The starting design was an antibody Fv modelled against a helix-turn-helix protein from Eubacteriales, with loops from both chains gathered around the end of a target helix and the turn that follows it.

Target: MDGFGKRVLLLLGEIGYSQREFAKMIGVSEGALSRYLRDEREPKMEVIASMATALNTTTDYLLSGKKDKESFEETYRLVARGTSTMTDEEKTKLIKVLLNNGK

Starting Fv: VH: EVKLVESGGGLVQPGGSLKLSCAASGITVGDYAMSWVRQTPEKRLEWVAYIRSVNNRKYYPDTVKGRFTISRDNAKNSLYLQMSSLRSEDTAMYYCARLFLPEGSDEAPAVWGAGTTVTVSS VL: DIQMTQSPSSLSASLGGKVTITCKASQDIFDSLAWYQHKPGKGPRLLIQYASNLQPDIPSRFTGSGSGRDYSFSISNLEPEDIAIYYCLQRKPPFTFGGGTQLEIK

Binder residues carry H: or L: for the heavy or light chain, target residues have no prefix, and numbering runs sequentially along each chain. In the heavy chain, H:A33, H:Y50, H:R52 and H:S53 surrounded E14, while CDR-H3 lay along K6, L9 and L10. The light chain hydrogen-bonded to the backbone of G13 and G16 and reached across to E21. All structures and binding effects here were computed rather than measured, so however reasonable they look, they remain predictions.

The first mutant, H:R52Y/H:S53Q/L:F30D, was far less likely to bind than the start, by the model. H:R52 had formed a salt bridge with E14 and a hydrogen bond to the L55 backbone, H:S53 had hydrogen-bonded to E14, and L:F30 had rested against E21. The mutant could not be placed reliably, but removing a positive charge beside one glutamate while adding a negative charge beside another plausibly hurt.

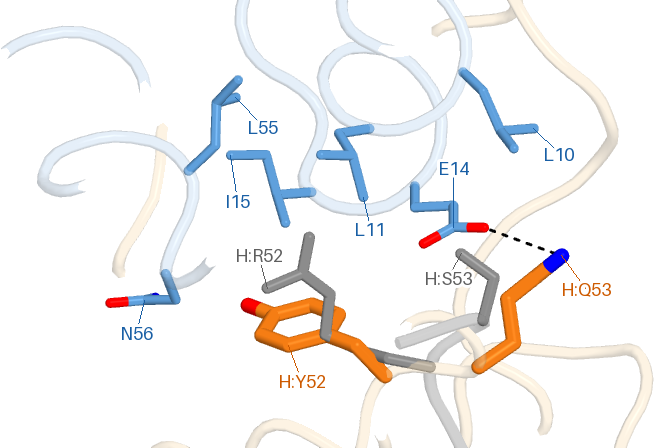
H:R52Y/H:S53Q near E14, L55 and N56, with old side chains in gray, new ones in orange and target residues in blue. The close-ups each come from a single predicted structure, whose polar contacts are dashed; the text follows the consensus of the predictions, so the two can differ.

H:S53W/H:E103K/L:S32R/L:R91S was far inferior by the score. It replaced the side chains that hydrogen-bonded to E14 (H:S53), the G16 backbone (L:S32) and the G13 backbone (L:R91), whereas H:E103 had only grazed L9 and Q19. No dependable complex emerged. Tryptophan and arginine may have been too large for the serine sites, and serine too short to reach G13.

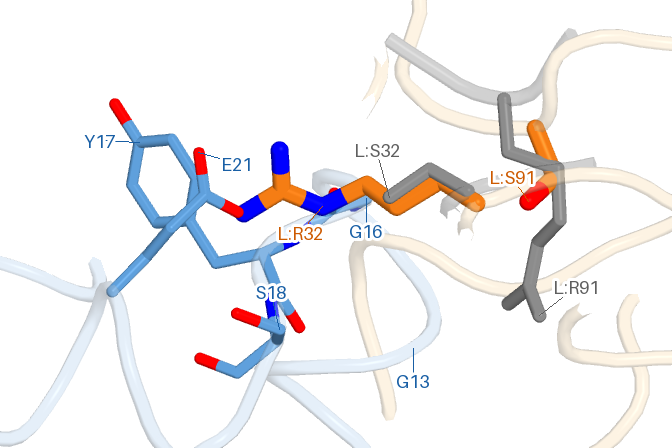
L:S32R/L:R91S laid onto the earlier pose, near G13, G16 and Y17.

With H:F100Y/L:R91I, the model again made binding far less likely. H:F100 had brushed G13, and L:R91 had donated a hydrogen bond to its backbone, which an isoleucine side chain cannot do. That loss is the natural suspect, although without a trustworthy pose the added tyrosine hydroxyl cannot be cleared.

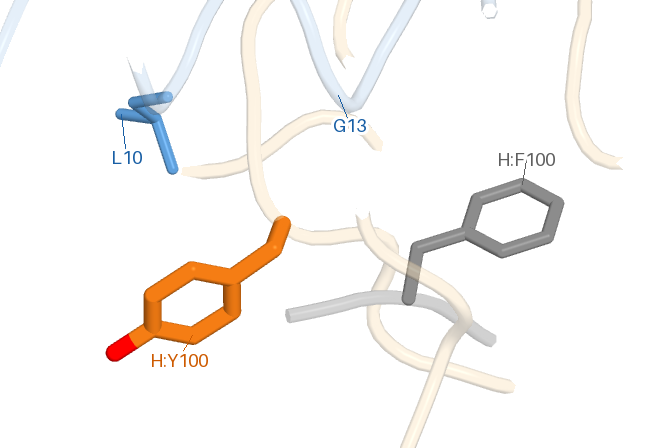
H:F100Y superimposed on the earlier pose, beside L10 and G13.

H:F100L/H:E103D/L:S32E also came out far inferior by the score. Both heavy-chain residues had made only glancing contacts, while L:S32 had hydrogen-bonded to the G16 backbone. Glutamate is longer, charged and lacks serine's hydroxyl donor, so it may have suited that turn poorly, but the placement was too uncertain to tell.

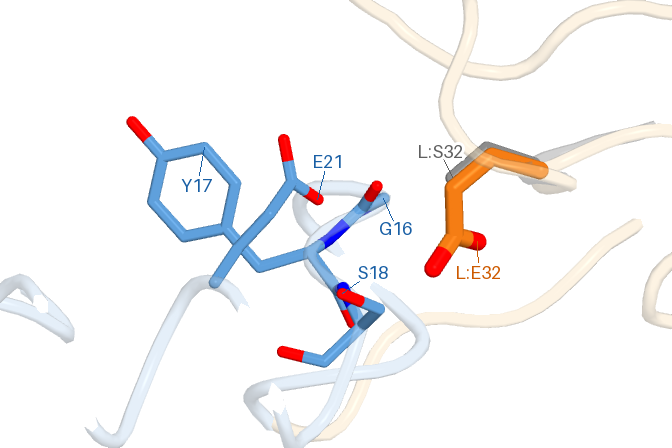
L:S32E on the earlier pose, with G16, Y17, S18 and E21.

The model rated H:A33R/L:F30Y/L:S32H much less likely to bind. H:A33 had sat against E14, L:F30 against E21 and L:S32 at the G16 backbone, and no convincing arrangement replaced these contacts. Arginine beside E14 sounds attractive, but that glutamate was already surrounded, so crowding may have outweighed the charge. The start remained the incumbent.

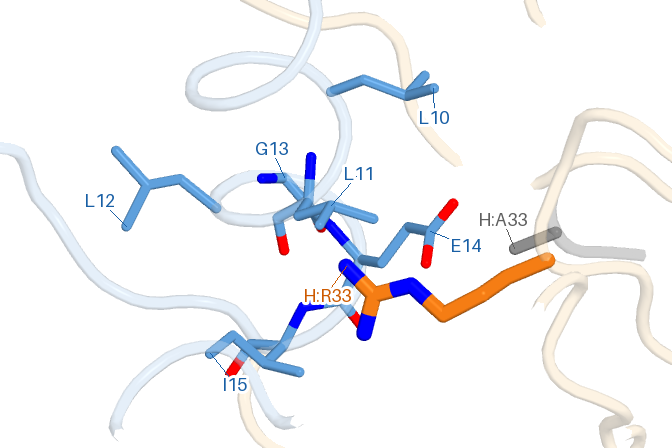
H:A33R overlaid on the earlier pose, beside the target stretch from L10 to I15.

H:R57L/L:Y50W was superior by the score and became the incumbent. L:Y50 had only skimmed S18, whereas tryptophan lay across G16, Y17 and S18. Leucine at H:57 gave up arginine's hydrogen bond to N56 but stayed in contact with it. A broad indole suits the exposed backbone around a glycine, which makes it the likelier source of the gain, though neither swap was tried alone.

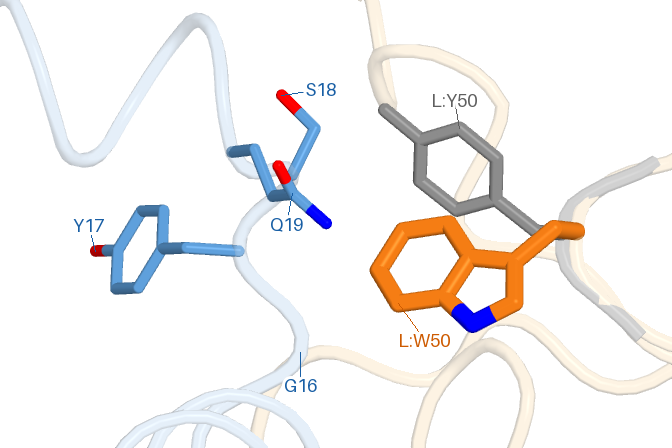
L:Y50W beside G16, Y17, S18 and Q19.

Adding H:N55R/H:R98Q/L:F30H made binding more likely, by the model, and all three swaps were carried forward. The hydrogen bond from H:55 moved from the backbone of N56 to its side chain. Histidine at L:30 kept a ring against E21 and added a hydrogen bond that phenylalanine could not offer. H:Q98 lost arginine's faint touch on L10, and H:P102 came away from L9. Better polar pairing at N56 and E21 may have outweighed those losses.

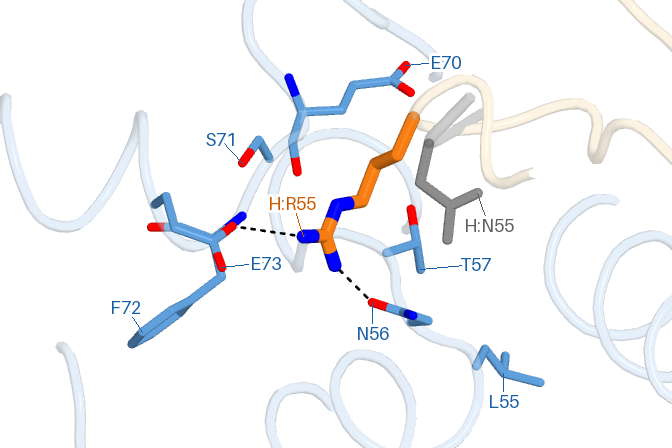
H:N55R with L55, N56, T57 and the stretch from E70 to E73.

H:L101G/H:D106S was about level with the incumbent by the score and was not kept. Neither CDR-H3 position made lasting contact with the target before or after, which fits the lack of effect from removing a hydrophobic side chain and a negative charge.

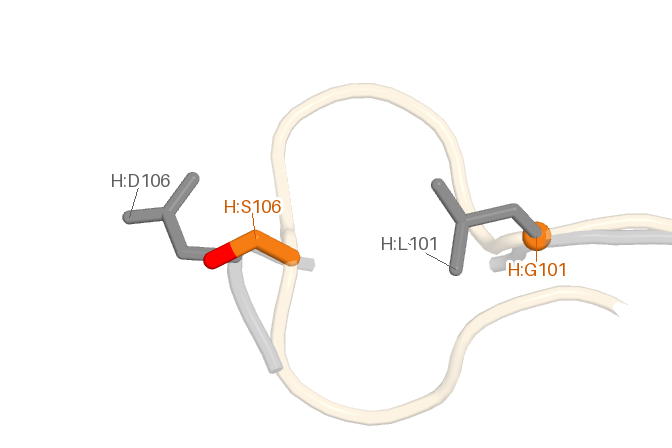
H:L101G/H:D106S, with no target residue close enough to draw.

For H:R52K/H:V54Y/H:E103Y/L:P93I, binding was far less likely, by the model. H:R52 had linked E14 to the L55 backbone, H:V54 had nestled among L11, T57 and Y61, H:E103 had leaned on L9, and L:P93 on I15. The mutant had no reliable pose. Lysine keeps the charge but lacks arginine's forked set of donors, and tyrosine might overfill the valine's site, so there were several possible causes.

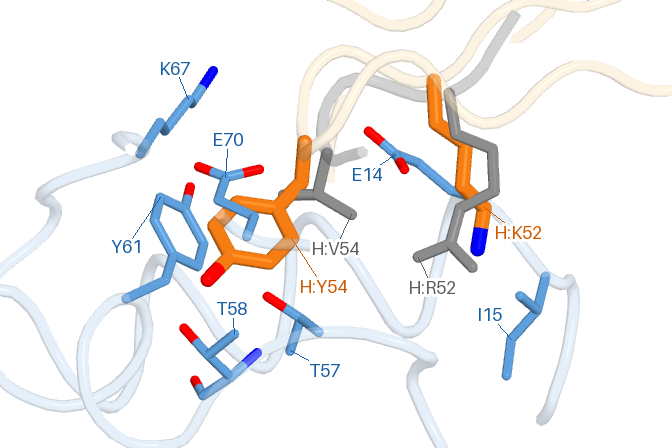
H:R52K/H:V54Y laid onto the earlier pose, near E14, T57, Y61 and K67.

H:Q98R/H:L101G/H:G104S/H:D106S proved superior by the score and took over as incumbent. H:S106 now rested against K6 and H:S104 lightly touched it, while H:G101 and the restored H:R98 had no persistent target contact. Nearby, H:Y32 and H:E107 gained contact with L10 as H:P102 lost it, and H:E103 reached G13. Since H:L101G/H:D106S alone had made little difference, the gain apparently needed one or both of the other swaps, perhaps to reseat the loop along the helix.

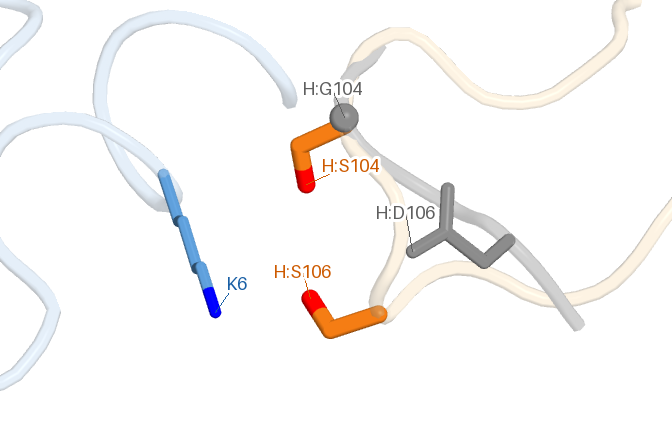
H:G104S/H:D106S beside K6, with the old binder laid onto the new pose.

By the score, H:A33S/H:S106Y/L:S32E/L:K92I was far inferior. L:K92 had both hydrogen-bonded to the G16 backbone and formed a salt bridge with E21, and an isoleucine side chain can do neither. The other swaps altered the contacts at E14, K6 and G16. No credible complex was predicted, but losing lysine while gaining glutamate probably made the light chain a poorer match for E21.

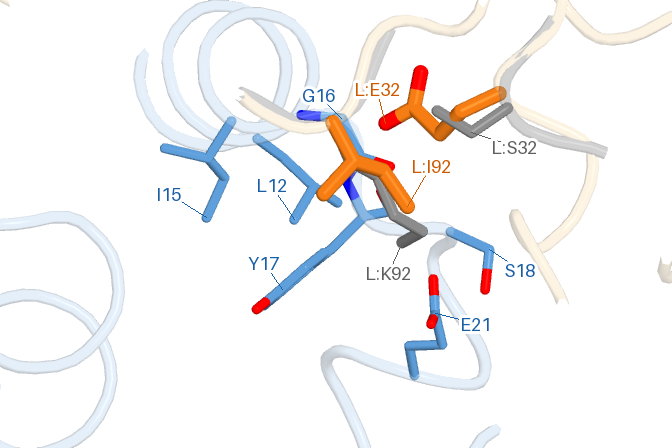
L:S32E/L:K92I on the earlier pose, near G16, S18 and E21.

H:R55H/H:E107Q was about as likely to bind as the incumbent, by the model, and was not adopted. Histidine moved the hydrogen bond and packing of H:55 from N56 to T57, and glutamine lay against L10 as glutamate had. The backbone bond from H:S53 to K67 and the contact of H:V54 with L11 dropped out. This suggests some freedom at H:55 and little need for a charge at H:107.

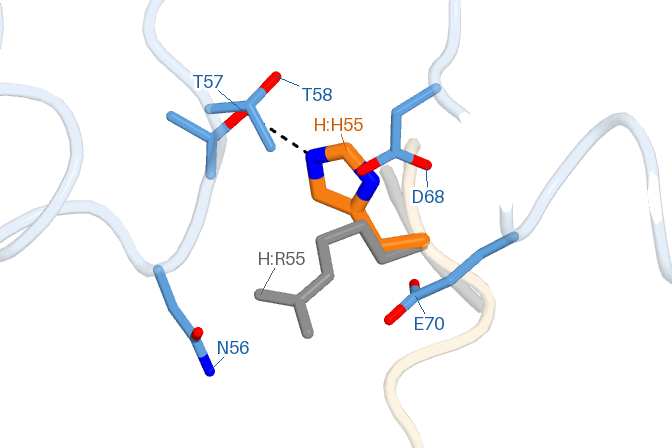
H:R55H near N56, T57 and T58, with the old binder laid onto the new pose.

H:A33L/H:S104D/L:S32M turned out far inferior by the score. Leucine stayed against E14 and added a backbone hydrogen bond, aspartate met K6 more fully, methionine spread over G16, Y17 and S18, and L:H30 reached S18. However, the hydrogen bonds from L:32 to the G16 backbone and from H:Y50 to the E14 backbone were gone, and H:E103 left L9 and G13. The larger side chains seem to have gained their contacts at the expense of more valuable ones.

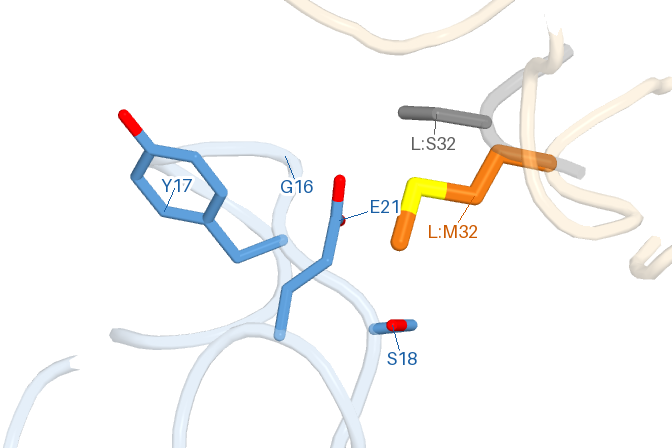
L:S32M beside G16, Y17, S18 and E21.

The model found H:G30Y/H:S53D/H:L57F/H:S104R far less likely to bind. H:G30 had bonded to K67 through its backbone, H:S53 had bonded to both E14 and K67, H:L57 had touched N56, and H:S104 had grazed K6. With no settled pose, the explanation is inference: aspartate near E14 and arginine near K6 would each bring like charges together.

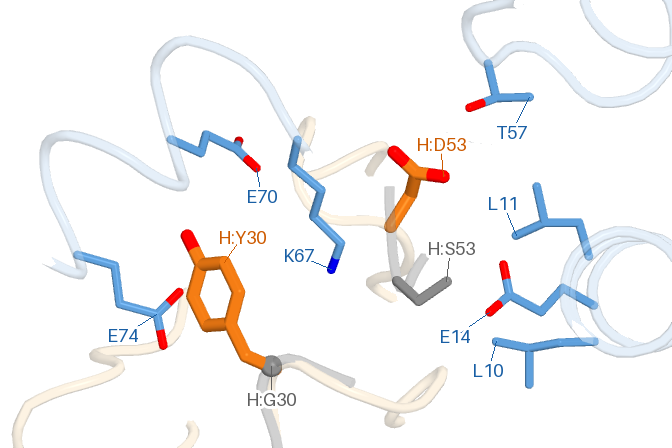
H:G30Y/H:S53D overlaid on the earlier pose, near E14, K67 and E70.

H:R52A/L:S32N was greatly inferior by the score. Alanine no longer engaged the target, so the E14 salt bridge and the L55 backbone bond disappeared. Asparagine kept the hydrogen bond to G16 and pressed against it, but L:W50 lost G16 and L:P93 lost I15. The missing arginine is the more obvious cause, though asparagine may also have displaced its neighbours.

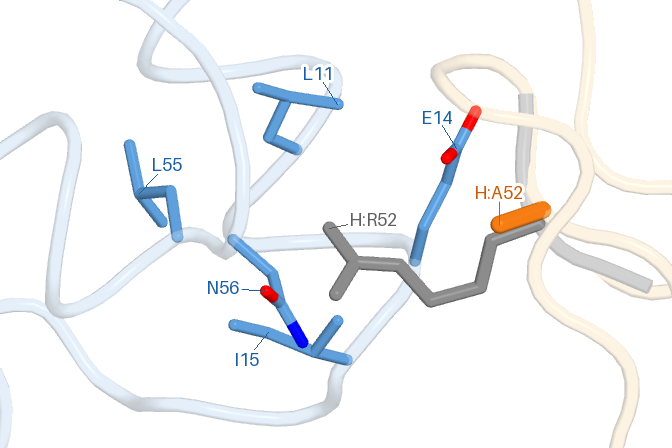
H:R52A with E14, I15, L55 and N56.

H:S53M/H:E107D/L:H30I/L:R91L left the design far less likely to bind, by the model. Hydrophobic side chains replaced the hydrogen-bonding partners of E14, E21 and the G13 backbone, and the residue lying against L10 was shortened. The mutant could not be positioned with confidence, plausibly because so much polar pairing went at once.

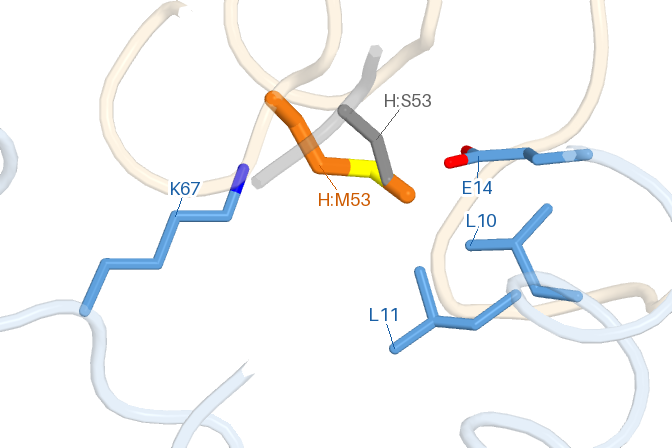
H:S53M laid onto the earlier pose, near L10, L11, E14 and K67.

The best design overall carried H:N55R/H:R57L/H:L101G/H:G104S/H:D106S/L:F30H/L:Y50W. It was far superior to the start by the score, and its interface was predicted with confidence. The framework also met the target: H:N74 hydrogen-bonded to E74 and H:A75 lay against R81, although H:K76 brought a like charge close to R81.

Final Fv: VH: EVKLVESGGGLVQPGGSLKLSCAASGITVGDYAMSWVRQTPEKRLEWVAYIRSVRNLKYYPDTVKGRFTISRDNAKNSLYLQMSSLRSEDTAMYYCARLFGPESSSEAPAVWGAGTTVTVSS VL: DIQMTQSPSSLSASLGGKVTITCKASQDIHDSLAWYQHKPGKGPRLLIQWASNLQPDIPSRFTGSGSGRDYSFSISNLEPEDIAIYYCLQRKPPFTFGGGTQLEIK

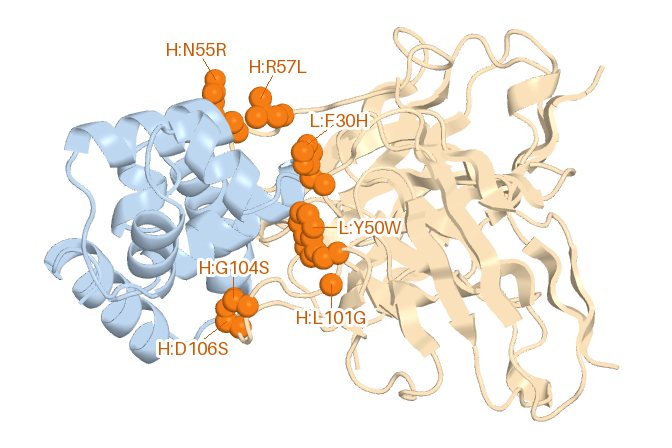
The whole final complex, with the target in pale blue, the binder in pale orange and side chains that differ from the start as orange spheres.

The predictions favored a binder that enclosed E14 with arginine at H:52, serine at H:53, tyrosine at H:50 and a small alanine at H:33, with valine at H:54 against L11 and Y61. They also favored hydrogen-bond donors for the G13 and G16 backbone, namely L:R91, L:K92 and a compact L:S32. Around that core, the preferred designs had a broad aromatic at L:50 over the turn, a hydrogen-bonding ring at L:30 for E21, arginine and leucine at H:55 and H:57 beside N56, and small polar CDR-H3 residues near K6.

What the predictions disfavored was extra bulk at H:33, H:53 or L:32, acidic residues facing E14 or E21, and loss of the long basic side chains at H:52, L:91 and L:92. Every mutant combined several swaps, so these preferences are patterns across designs, with no single swap's effect established.